The target is a ricin B lectin domain-containing protein from Yersinia.

Target sequence: MYKEFNKFSTTKLIAFISIAVLTNQTFAANNIYDSIYNVSHGALIYSHNNGANQYLWADYAHNLAGKWEPNANWKIIYNQDGTVSFANKKSGLCIEHYGTGYQIVENKCTKNHAKQRFNFELVDTGATLIKFSHNEECIYMHSGNFYYSIYSDVCDKKRKIFTGLSSPL

Starting nanobody, numbered sequentially along the chain: EVQLVESGGGLVQPGGSLRLSCTASGMINNIPAAGWYRQAPGNQRELAATIKLADITNYADSVKGRFTISRDKNTVYLQMNSLKPEDTAVYYCHLLVPERYGEEVDYWGQGTQVTVSS

Structure prediction before any mutation:
Amino acid sequence: MYKEFNKFSTTKLIAFISIAVLTNQTFAANNIYDSIYNVSHGALIYSHNNGANQYLWADYAHNLAGKWEPNANWKIIYNQDGTVSFANKKSGLCIEHYGTGYQIVENKCTKNHAKQRFNFELVDTGATLIKFSHNEECIYMHSGNFYYSIYSDVCDKKRKIFTGLSSPL
Amino acid sequence: EVQLVESGGGLVQPGGSLRLSCTASGMINNIPAAGWYRQAPGNQRELAATIKLADITNYADSVKGRFTISRDKNTVYLQMNSLKPEDTAVYYCHLLVPERYGEEVDYWGQGTQVTVSS
């Protein structure tokens, strides 16, 4: 189990150490995937696996269990600049910024793609913001009548809706 | 602009089957929520079936076990089996699509007539 990220400058050493060093436990670090959840609602980000440049969505674990399980699991890619990217277990595509207030998409993982890069920021409630590196926006979820959409927006210091990492689904 | 194109209606004998289709042109993303509603002459429009994320479905009691809603990319289907005269109605496709900040927008089809008569 990894420690939660701290509010400090990212370094390559910390990213490597935080994943590798804590792998010794008896529950075994089958560690390649994580889920990304909303701390207020508990919904998990998942892919419908409908190809590149398609919207990502969120739903509760009990709706995603079974056939949607790999679609809700994300591999953390550690970039050379200390940022991370998230690759979907099912689609192989990476989370990508589309436009402020618009739905977040997935696209082909690309080594130098600024819009696929994220930093973590711990807030004073203990929650973690997953922020786009290129414009400092956060991932938000909107609870509609029939779905949870995910979109990017300017991060709200009042801690309205945050995303976090958890064990794989 | 999203536009809905409905097809598959028509005349059928009792006990027959029809498959309705509703295709959302102008938006290629997967449909997050959709439904089929129906309106018989002199009645209010009523829900027949809905489908939402993770393929969670809901059906009116009057059609359970006979109708099946499904979707594939930008198309929503209603498979109607064991049709009865009381299923005679105009069937309307309904989509809920997110806009900026996740706000929902309703889109309705023009309706397709289903007539069950001997």

Every structure and outcome here comes from computation, not from measured binding.

## Mutant 1: CDR2 and CDR3

The nanobody takes Leu53Gln, Leu96Val and Val97Asp. Its Leu53 rests against the target's His48, Trp57 and Tyr147, Leu96 meets target Phe146, and Val97 grazes Tyr147. This variant is predicted to perform on par with the starting design, which remains the current lead.

Gln53 keeps Tyr147 and hydrogen bonds to the target backbone at Ala58 and Tyr148, perhaps offsetting the lost ring contacts. Val96 and Asp97 both reach Tyr147.

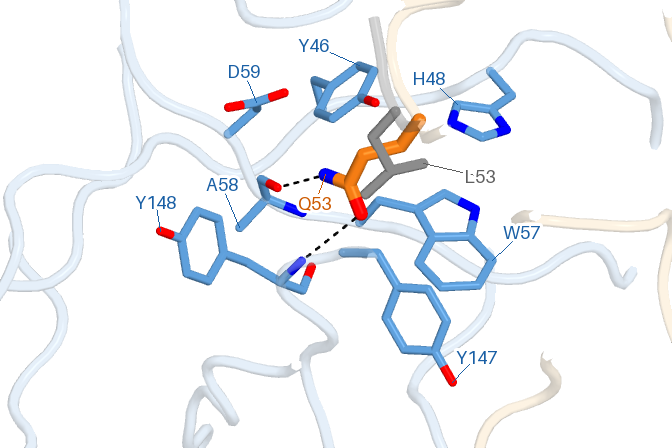
Leu53Gln near target His48, Trp57 and Tyr147, with the old side chain gray, the new one orange and target residues blue. The close-ups each come from a single predicted structure, whose polar contacts are dashed; the text counts only contacts that most of the models share.

## Mutant 2: two long side chains

The edits are Met27Ile and Lys52Met. Binder Met27 only brushes target Tyr55, while Lys52 lies against target Phe146. Predicted binding stays where it was, and neither edit is kept.

Both replacements repeat the old contacts. Phe146 probably uses the hydrocarbon part of the lysine, which methionine can mimic.

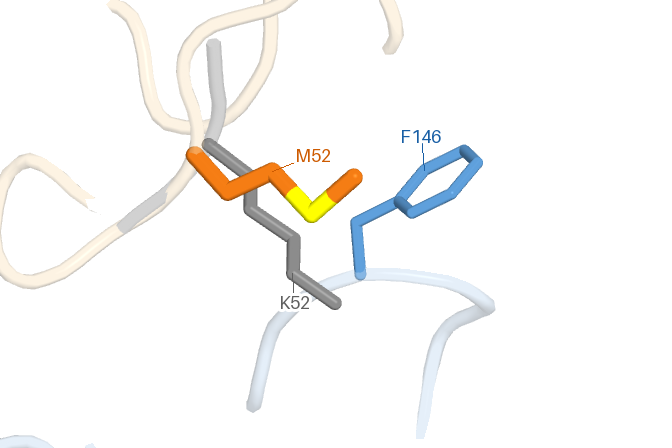
Lys52Met beside target Phe146.

## Mutant 3: a proline and an isoleucine

Next come Pro32Ala and Ile56Arg. Binder Pro32 sits against target Trp57 and Tyr147, and Ile56 touches target Asn63. Put simply, the mutant is expected to stick just as before, so the current lead stays.

Ala32 reaches the same rings, and Arg56 adds a salt bridge to target Asp59. Meanwhile, binder Glu104 loses contacts with target Gly144 and Asn145, which may cancel any gain.

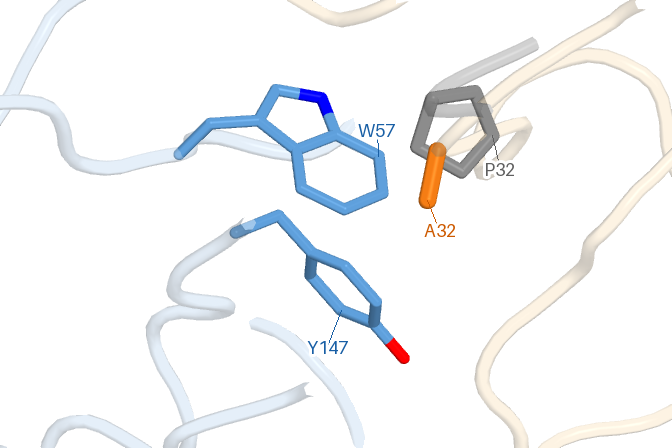
Pro32Ala with target Trp57 and Tyr147.

## Mutant 4: all three loops

This mutant combines Asn29Leu, Lys52Asn and Tyr101Gly. Binder Asn29 contacts target Gln54 and Tyr55, and Lys52 contacts Phe146. Binder Tyr101 pairs its backbone with target Gly101 and touches Tyr151 and Asp153. The prediction is a major setback, and the edits are dropped.

No reliable bound structure emerges. Glycine removes a large ring and may loosen CDR3, but the blame could lie with any of the edits.

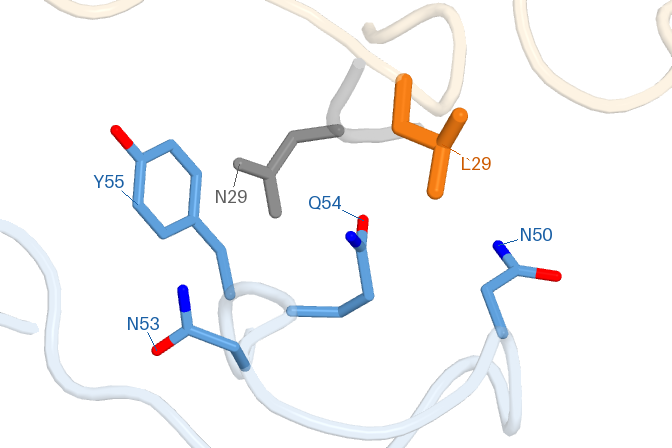
Asn29Leu laid onto the earlier design's pose, near target Asn53, Gln54 and Tyr55.

## Mutant 5: beside the aromatic rings

The edits are Ala33Trp and Pro98Val. Binder Ala33 touches target Phe146 and Tyr147, and Pro98 touches Trp57, Gln103 and Tyr147. The predicted effect on affinity is beneficial, making this the current lead.

Trp33 now rests on Phe146 and Val98 on Tyr147, while the backbone of binder Gly102 gains a hydrogen bond to target Tyr151. Tryptophan may cover Phe146 more fully, or removing proline may let CDR3 settle differently. Their contributions can't be separated.

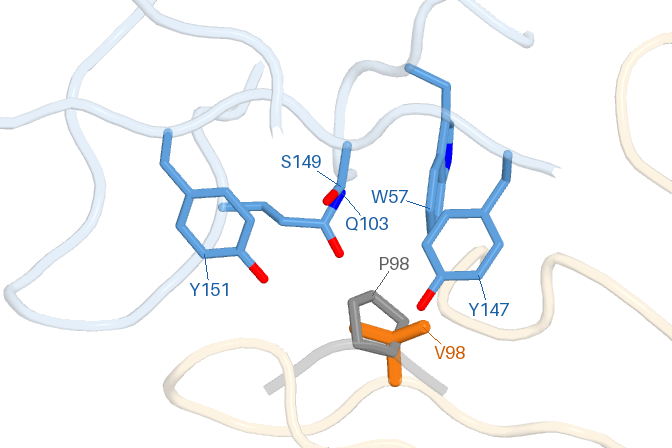
Pro98Val among target Trp57, Gln103, Tyr147 and Tyr151.

## Mutant 6: CDR1 and the CDR2 turn

Here we have Met27Gln, Ala54Pro and Asp55Asn. Binder Met27 skims target Asn53, and Ala54 hydrogen bonds through its backbone to Tyr46 and Trp68. Binder Asp55 forms a salt bridge with target Lys67 and leans on Trp68. The variant is modelled as level with the current lead and is not carried forward.

Pro54 nestles against Tyr46 and Trp68, and Gln27 makes a backbone hydrogen bond to target Gln54. Neutral Asn55 gives up the salt bridge, so gains and losses may balance.

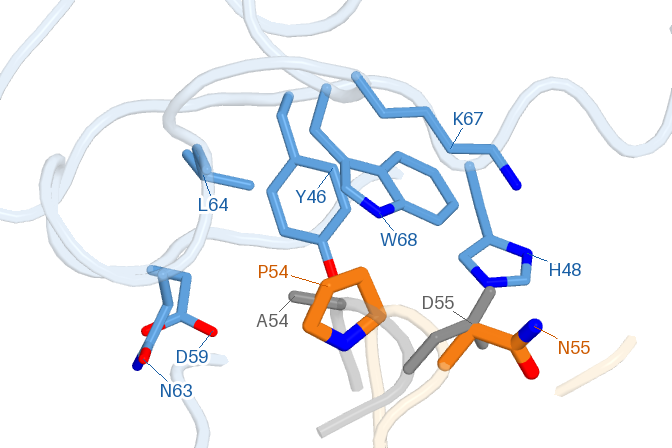
Ala54Pro and Asp55Asn near target Tyr46, His48, Lys67 and Trp68.

## Mutant 7: positions 28, 55 and 101

The edits are Ile28Asn, Asp55Gly and Tyr101Asp. Binder Ile28 hardly reaches target Gln54, Asp55 engages Lys67 and Trp68, and Tyr101 pairs with target Gly101. Predicted binding gets much worse, so the current lead stands.

The model finds no convincing way to dock this mutant. Asp101 might be repelled by target Asp153, and Gly55 might loosen CDR2, but neither idea is tested alone.

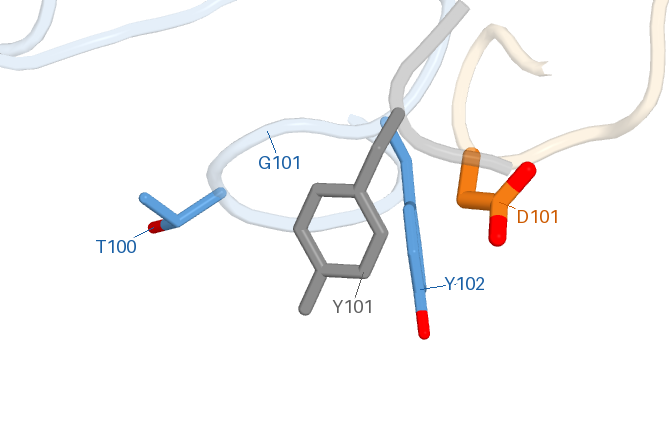
Tyr101Asp with target Thr100, Gly101 and Tyr102.

## Mutant 8: positions 30, 54 and 101

Now come Asn30Gly, Ala54Leu and Tyr101Thr. Binder Asn30 touches target Tyr55, Ala54 sits by Tyr46 and Trp68, and Tyr101 lies along target Gly101. Put simply, this mutant is predicted to stick more tightly, and it becomes the current lead.

Leu54 reaches target Tyr46, Asp59, Asn63, Leu64 and Trp68, apparently filling a partly hydrophobic pocket that alanine leaves open. Gly30 makes only light contact, but neighbouring Asn29 now pairs its backbone with target Tyr55. Thr101 shifts to target Tyr102. Pocket filling is a plausible explanation, though all three edits could contribute.

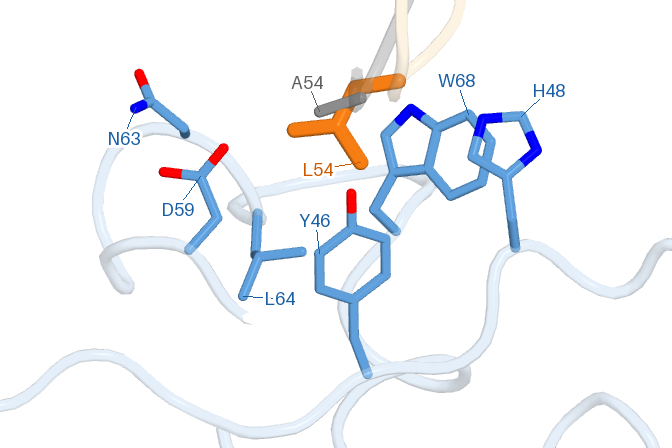
Ala54Leu surrounded by target Tyr46, Asp59, Asn63, Leu64 and Trp68.

## Mutant 9: a change in each loop

The edits are Pro32Val, Asp55Gly and Glu103Thr. Binder Pro32 meets target Trp57 and Tyr147, Asp55 meets Trp68, and Glu103 has no consistent partner. In the prediction this is a setback, and it is discarded.

Val32 adds target Phe146, but Gly55 and Thr103 make no lasting contact. The binder also loses backbone hydrogen bonds from Asn29 to target Tyr55 and from Leu54 to target His48, suggesting that the loops sit less well.

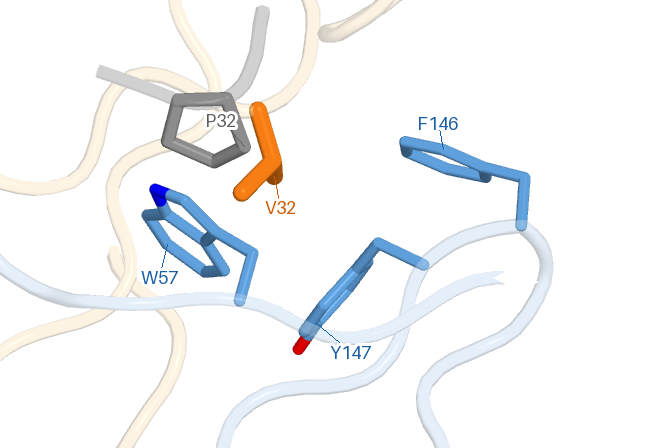
Pro32Val against target Trp57, Phe146 and Tyr147.

## Mutant 10: moving a lysine

This pair is Lys52Ile and Thr101Lys. Binder Lys52 now only grazes target Phe146, and Thr101 contacts target Tyr102. No effect on affinity is expected, and the current lead is unchanged.

Ile52 settles on Phe146. Lys101 pairs its backbone with target Gly101, touches Tyr151 and forms a salt bridge with Asp153. Binder Asn29 loses its hydrogen bonds to target Asn53 and Tyr55, possibly offsetting these gains.

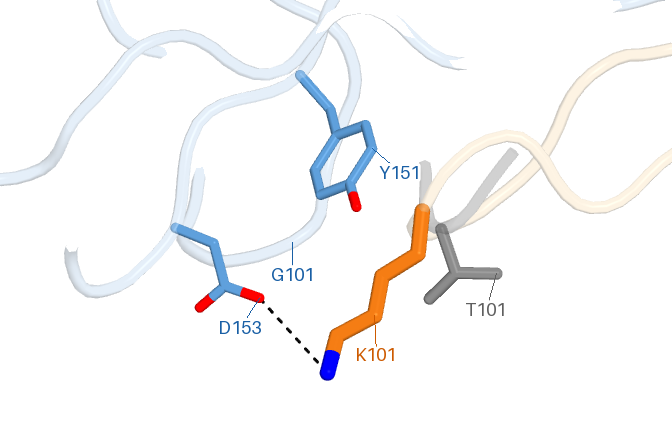
Thr101Lys near target Gly101, Tyr151 and Asp153, with the old binder laid onto the new pose.

## Mutant 11: neighbours in CDR1

The edits are Ile28Met and Asn29Asp. The backbone of binder Ile28 hydrogen bonds to target Gln54, while Asn29 bonds to the target backbone at Asn53 and Tyr55. The variant is predicted to perform worse than the current lead and is set aside.

Both new residues make only glancing contact. Aspartate lacks asparagine's side-chain hydrogen bond donor, which may help explain why this stretch lets go of the target strand.

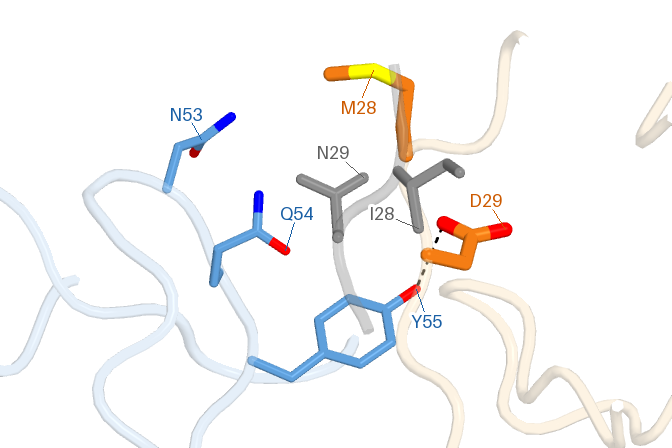
Asn29Asp and Ile28Met alongside target Asn53, Gln54 and Tyr55.

## Mutant 12: either side of Leu54

Next are Leu53Pro and Asp55Thr. Binder Leu53 lies against target His48, Trp57 and Tyr147, and Asp55 against Trp68. Computed binding gets far worse, and neither edit survives.

There is no trustworthy complex to inspect. Proline restricts the backbone and threonine branches close to it, so either could distort the turn that presents Leu54.

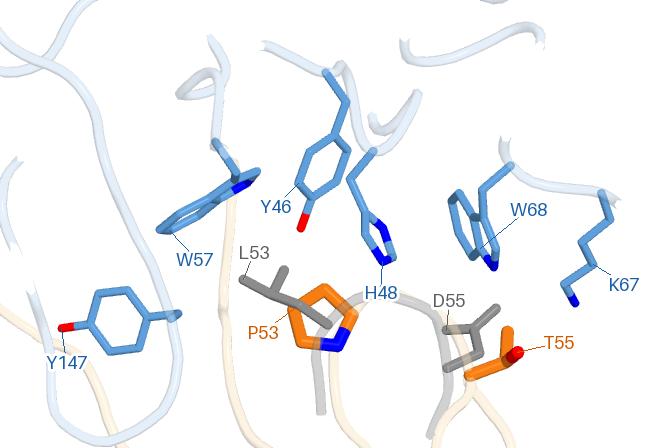
Leu53Pro and Asp55Thr laid onto the earlier design's pose, near target His48, Trp57, Trp68 and Tyr147.

## Mutant 13: neighbours in CDR3

The edits are Glu99Ser and Arg100Tyr. Both original binder residues hydrogen bond through their backbones to target Tyr55. Arg100 also bonds to target Tyr98 and Gln103 and rests on Tyr102. Put simply, the mutant is expected to stick much less tightly, so the current lead holds.

Ser99 and Tyr100 merely brush target Tyr151, with Tyr100 also skimming target Gly101. The hydrogen bond network is gone, perhaps because a rigid ring cannot reproduce arginine's flexible reach.

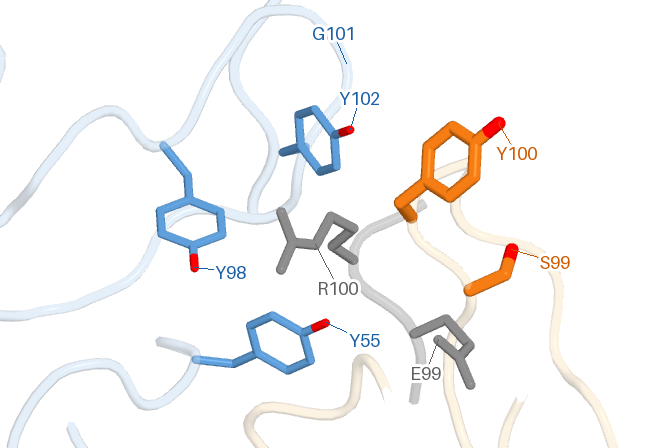
Arg100Tyr and Glu99Ser near target Tyr55, Tyr98, Gly101 and Tyr102.

## Mutant 14: positions 31 and 101

Thr101Lys returns, this time with Ile31Phe. Binder Ile31 lightly touches target Trp57, and Thr101 contacts target Tyr102. The prediction is an improvement, and this mutant takes over as the current lead.

Lys101 again pairs with target Gly101 and touches Tyr151, though without the salt bridge. Phe31 remains marginal to the interface, and the binder's framework Arg71 gains contact with target His48. The same lysine brought no net gain alongside Lys52Ile, so its partner edit seems to matter. Phe31 might help shape CDR1, but the contacts don't settle this.

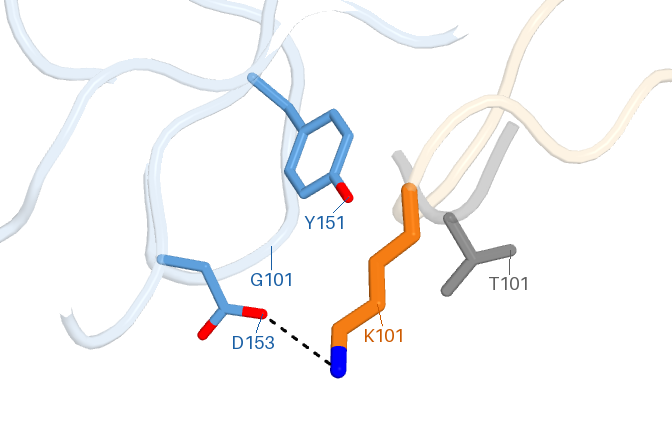
Thr101Lys by target Gly101, Tyr151 and Asp153, with the old binder laid onto the new pose.

## Mutant 15: three polar replacements

The edits are Leu53Ser, Asp55Glu and Lys101His. Binder Leu53 contacts target His48, Trp57 and Tyr147, Asp55 contacts Trp68, and Lys101 meets target Gly101 and Tyr151. The predicted effect on affinity is strongly detrimental, and the mutant is dropped.

Ser53 hydrogen bonds to target Tyr46, Glu55 forms a salt bridge with Lys67, and His101 bonds to Asp153. Yet Trp57, Tyr147 and Tyr151 lose their contacts with these positions. The new polar bonds probably cannot make up for that lost ring coverage.

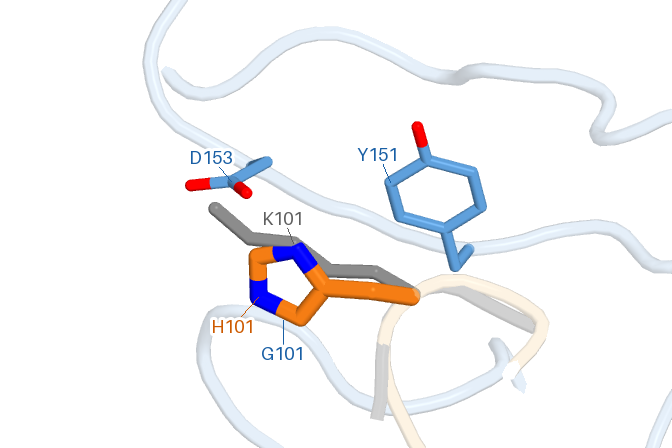
Lys101His with target Gly101, Tyr151 and Asp153.

## Mutant 16: two smaller side chains

The edits are Phe31Ile and Leu54Gly. Binder Phe31 grazes target Trp57, while Leu54 fills the space among Tyr46, Asn63, Leu64 and Trp68. This variant is predicted to perform far worse than the current lead and is not kept.

Ile31 grazes Trp57 just as phenylalanine does, but Gly54 offers only a backbone hydrogen bond to Trp68. Since earlier leads carry Ile31, the emptied pocket is the likelier main cause.

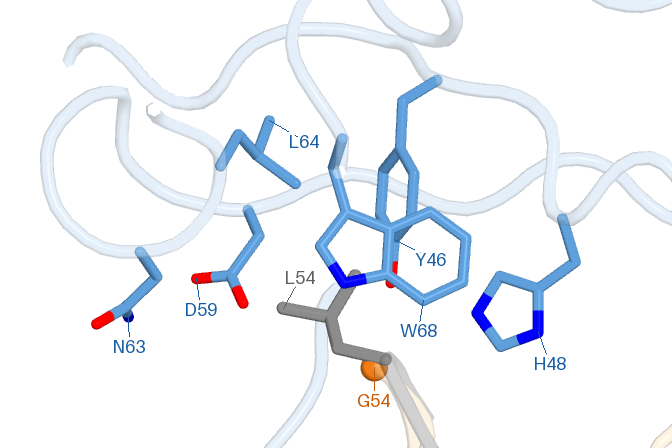
Leu54Gly amid target Tyr46, Asn63, Leu64 and Trp68.

## What the target wants

The best design is mutant 14, carrying Asn30Gly, Ile31Phe, Ala33Trp, Ala54Leu, Pro98Val and Tyr101Lys. Its interface is confidently modelled, and it is predicted to bind far better than the starting nanobody.

Final sequence: EVQLVESGGGLVQPGGSLRLSCTASGMINGFPWAGWYRQAPGNQRELAATIKLLDITNYADSVKGRFTISRDKNTVYLQMNSLKPEDTAVYYCHLLVVERKGEEVDYWGQGTQVTVSS

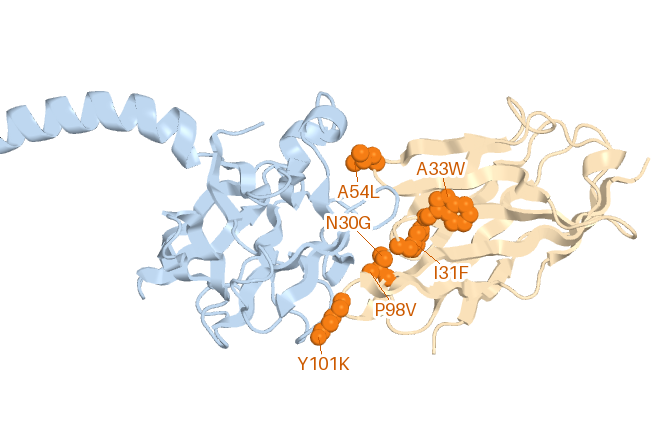
The final complex, with the target pale blue, the binder pale orange and side chains that differ from the start as orange spheres.

The predictions favor a binder that covers this target's aromatic rings. Binder position 54 suits a substantial hydrophobic side chain such as leucine, filling the pocket by target Tyr46, Leu64 and Trp68. Binder Pro32, Trp33, Leu53 and Val98 together cover target Trp57, Phe146 and Tyr147, while position 52 accepts lysine, methionine or isoleucine.

Around that core, the predictions favor keeping binder Asn29 for backbone pairing with target Tyr55, Asp55 beside target Trp68, and Arg100 against target Tyr102. Lysine fits position 101, running along target Gly101 to Tyr151, though threonine also serves.

The edits to avoid, all seen only in combination, are glycine at binder positions 54 or 55, proline or serine at 53, glycine, aspartate or histidine at 101, and replacements of Asn29 or Arg100. Extra salt bridges bring no dependable predicted gain, especially when ring coverage or backbone hydrogen bonds are lost along the way.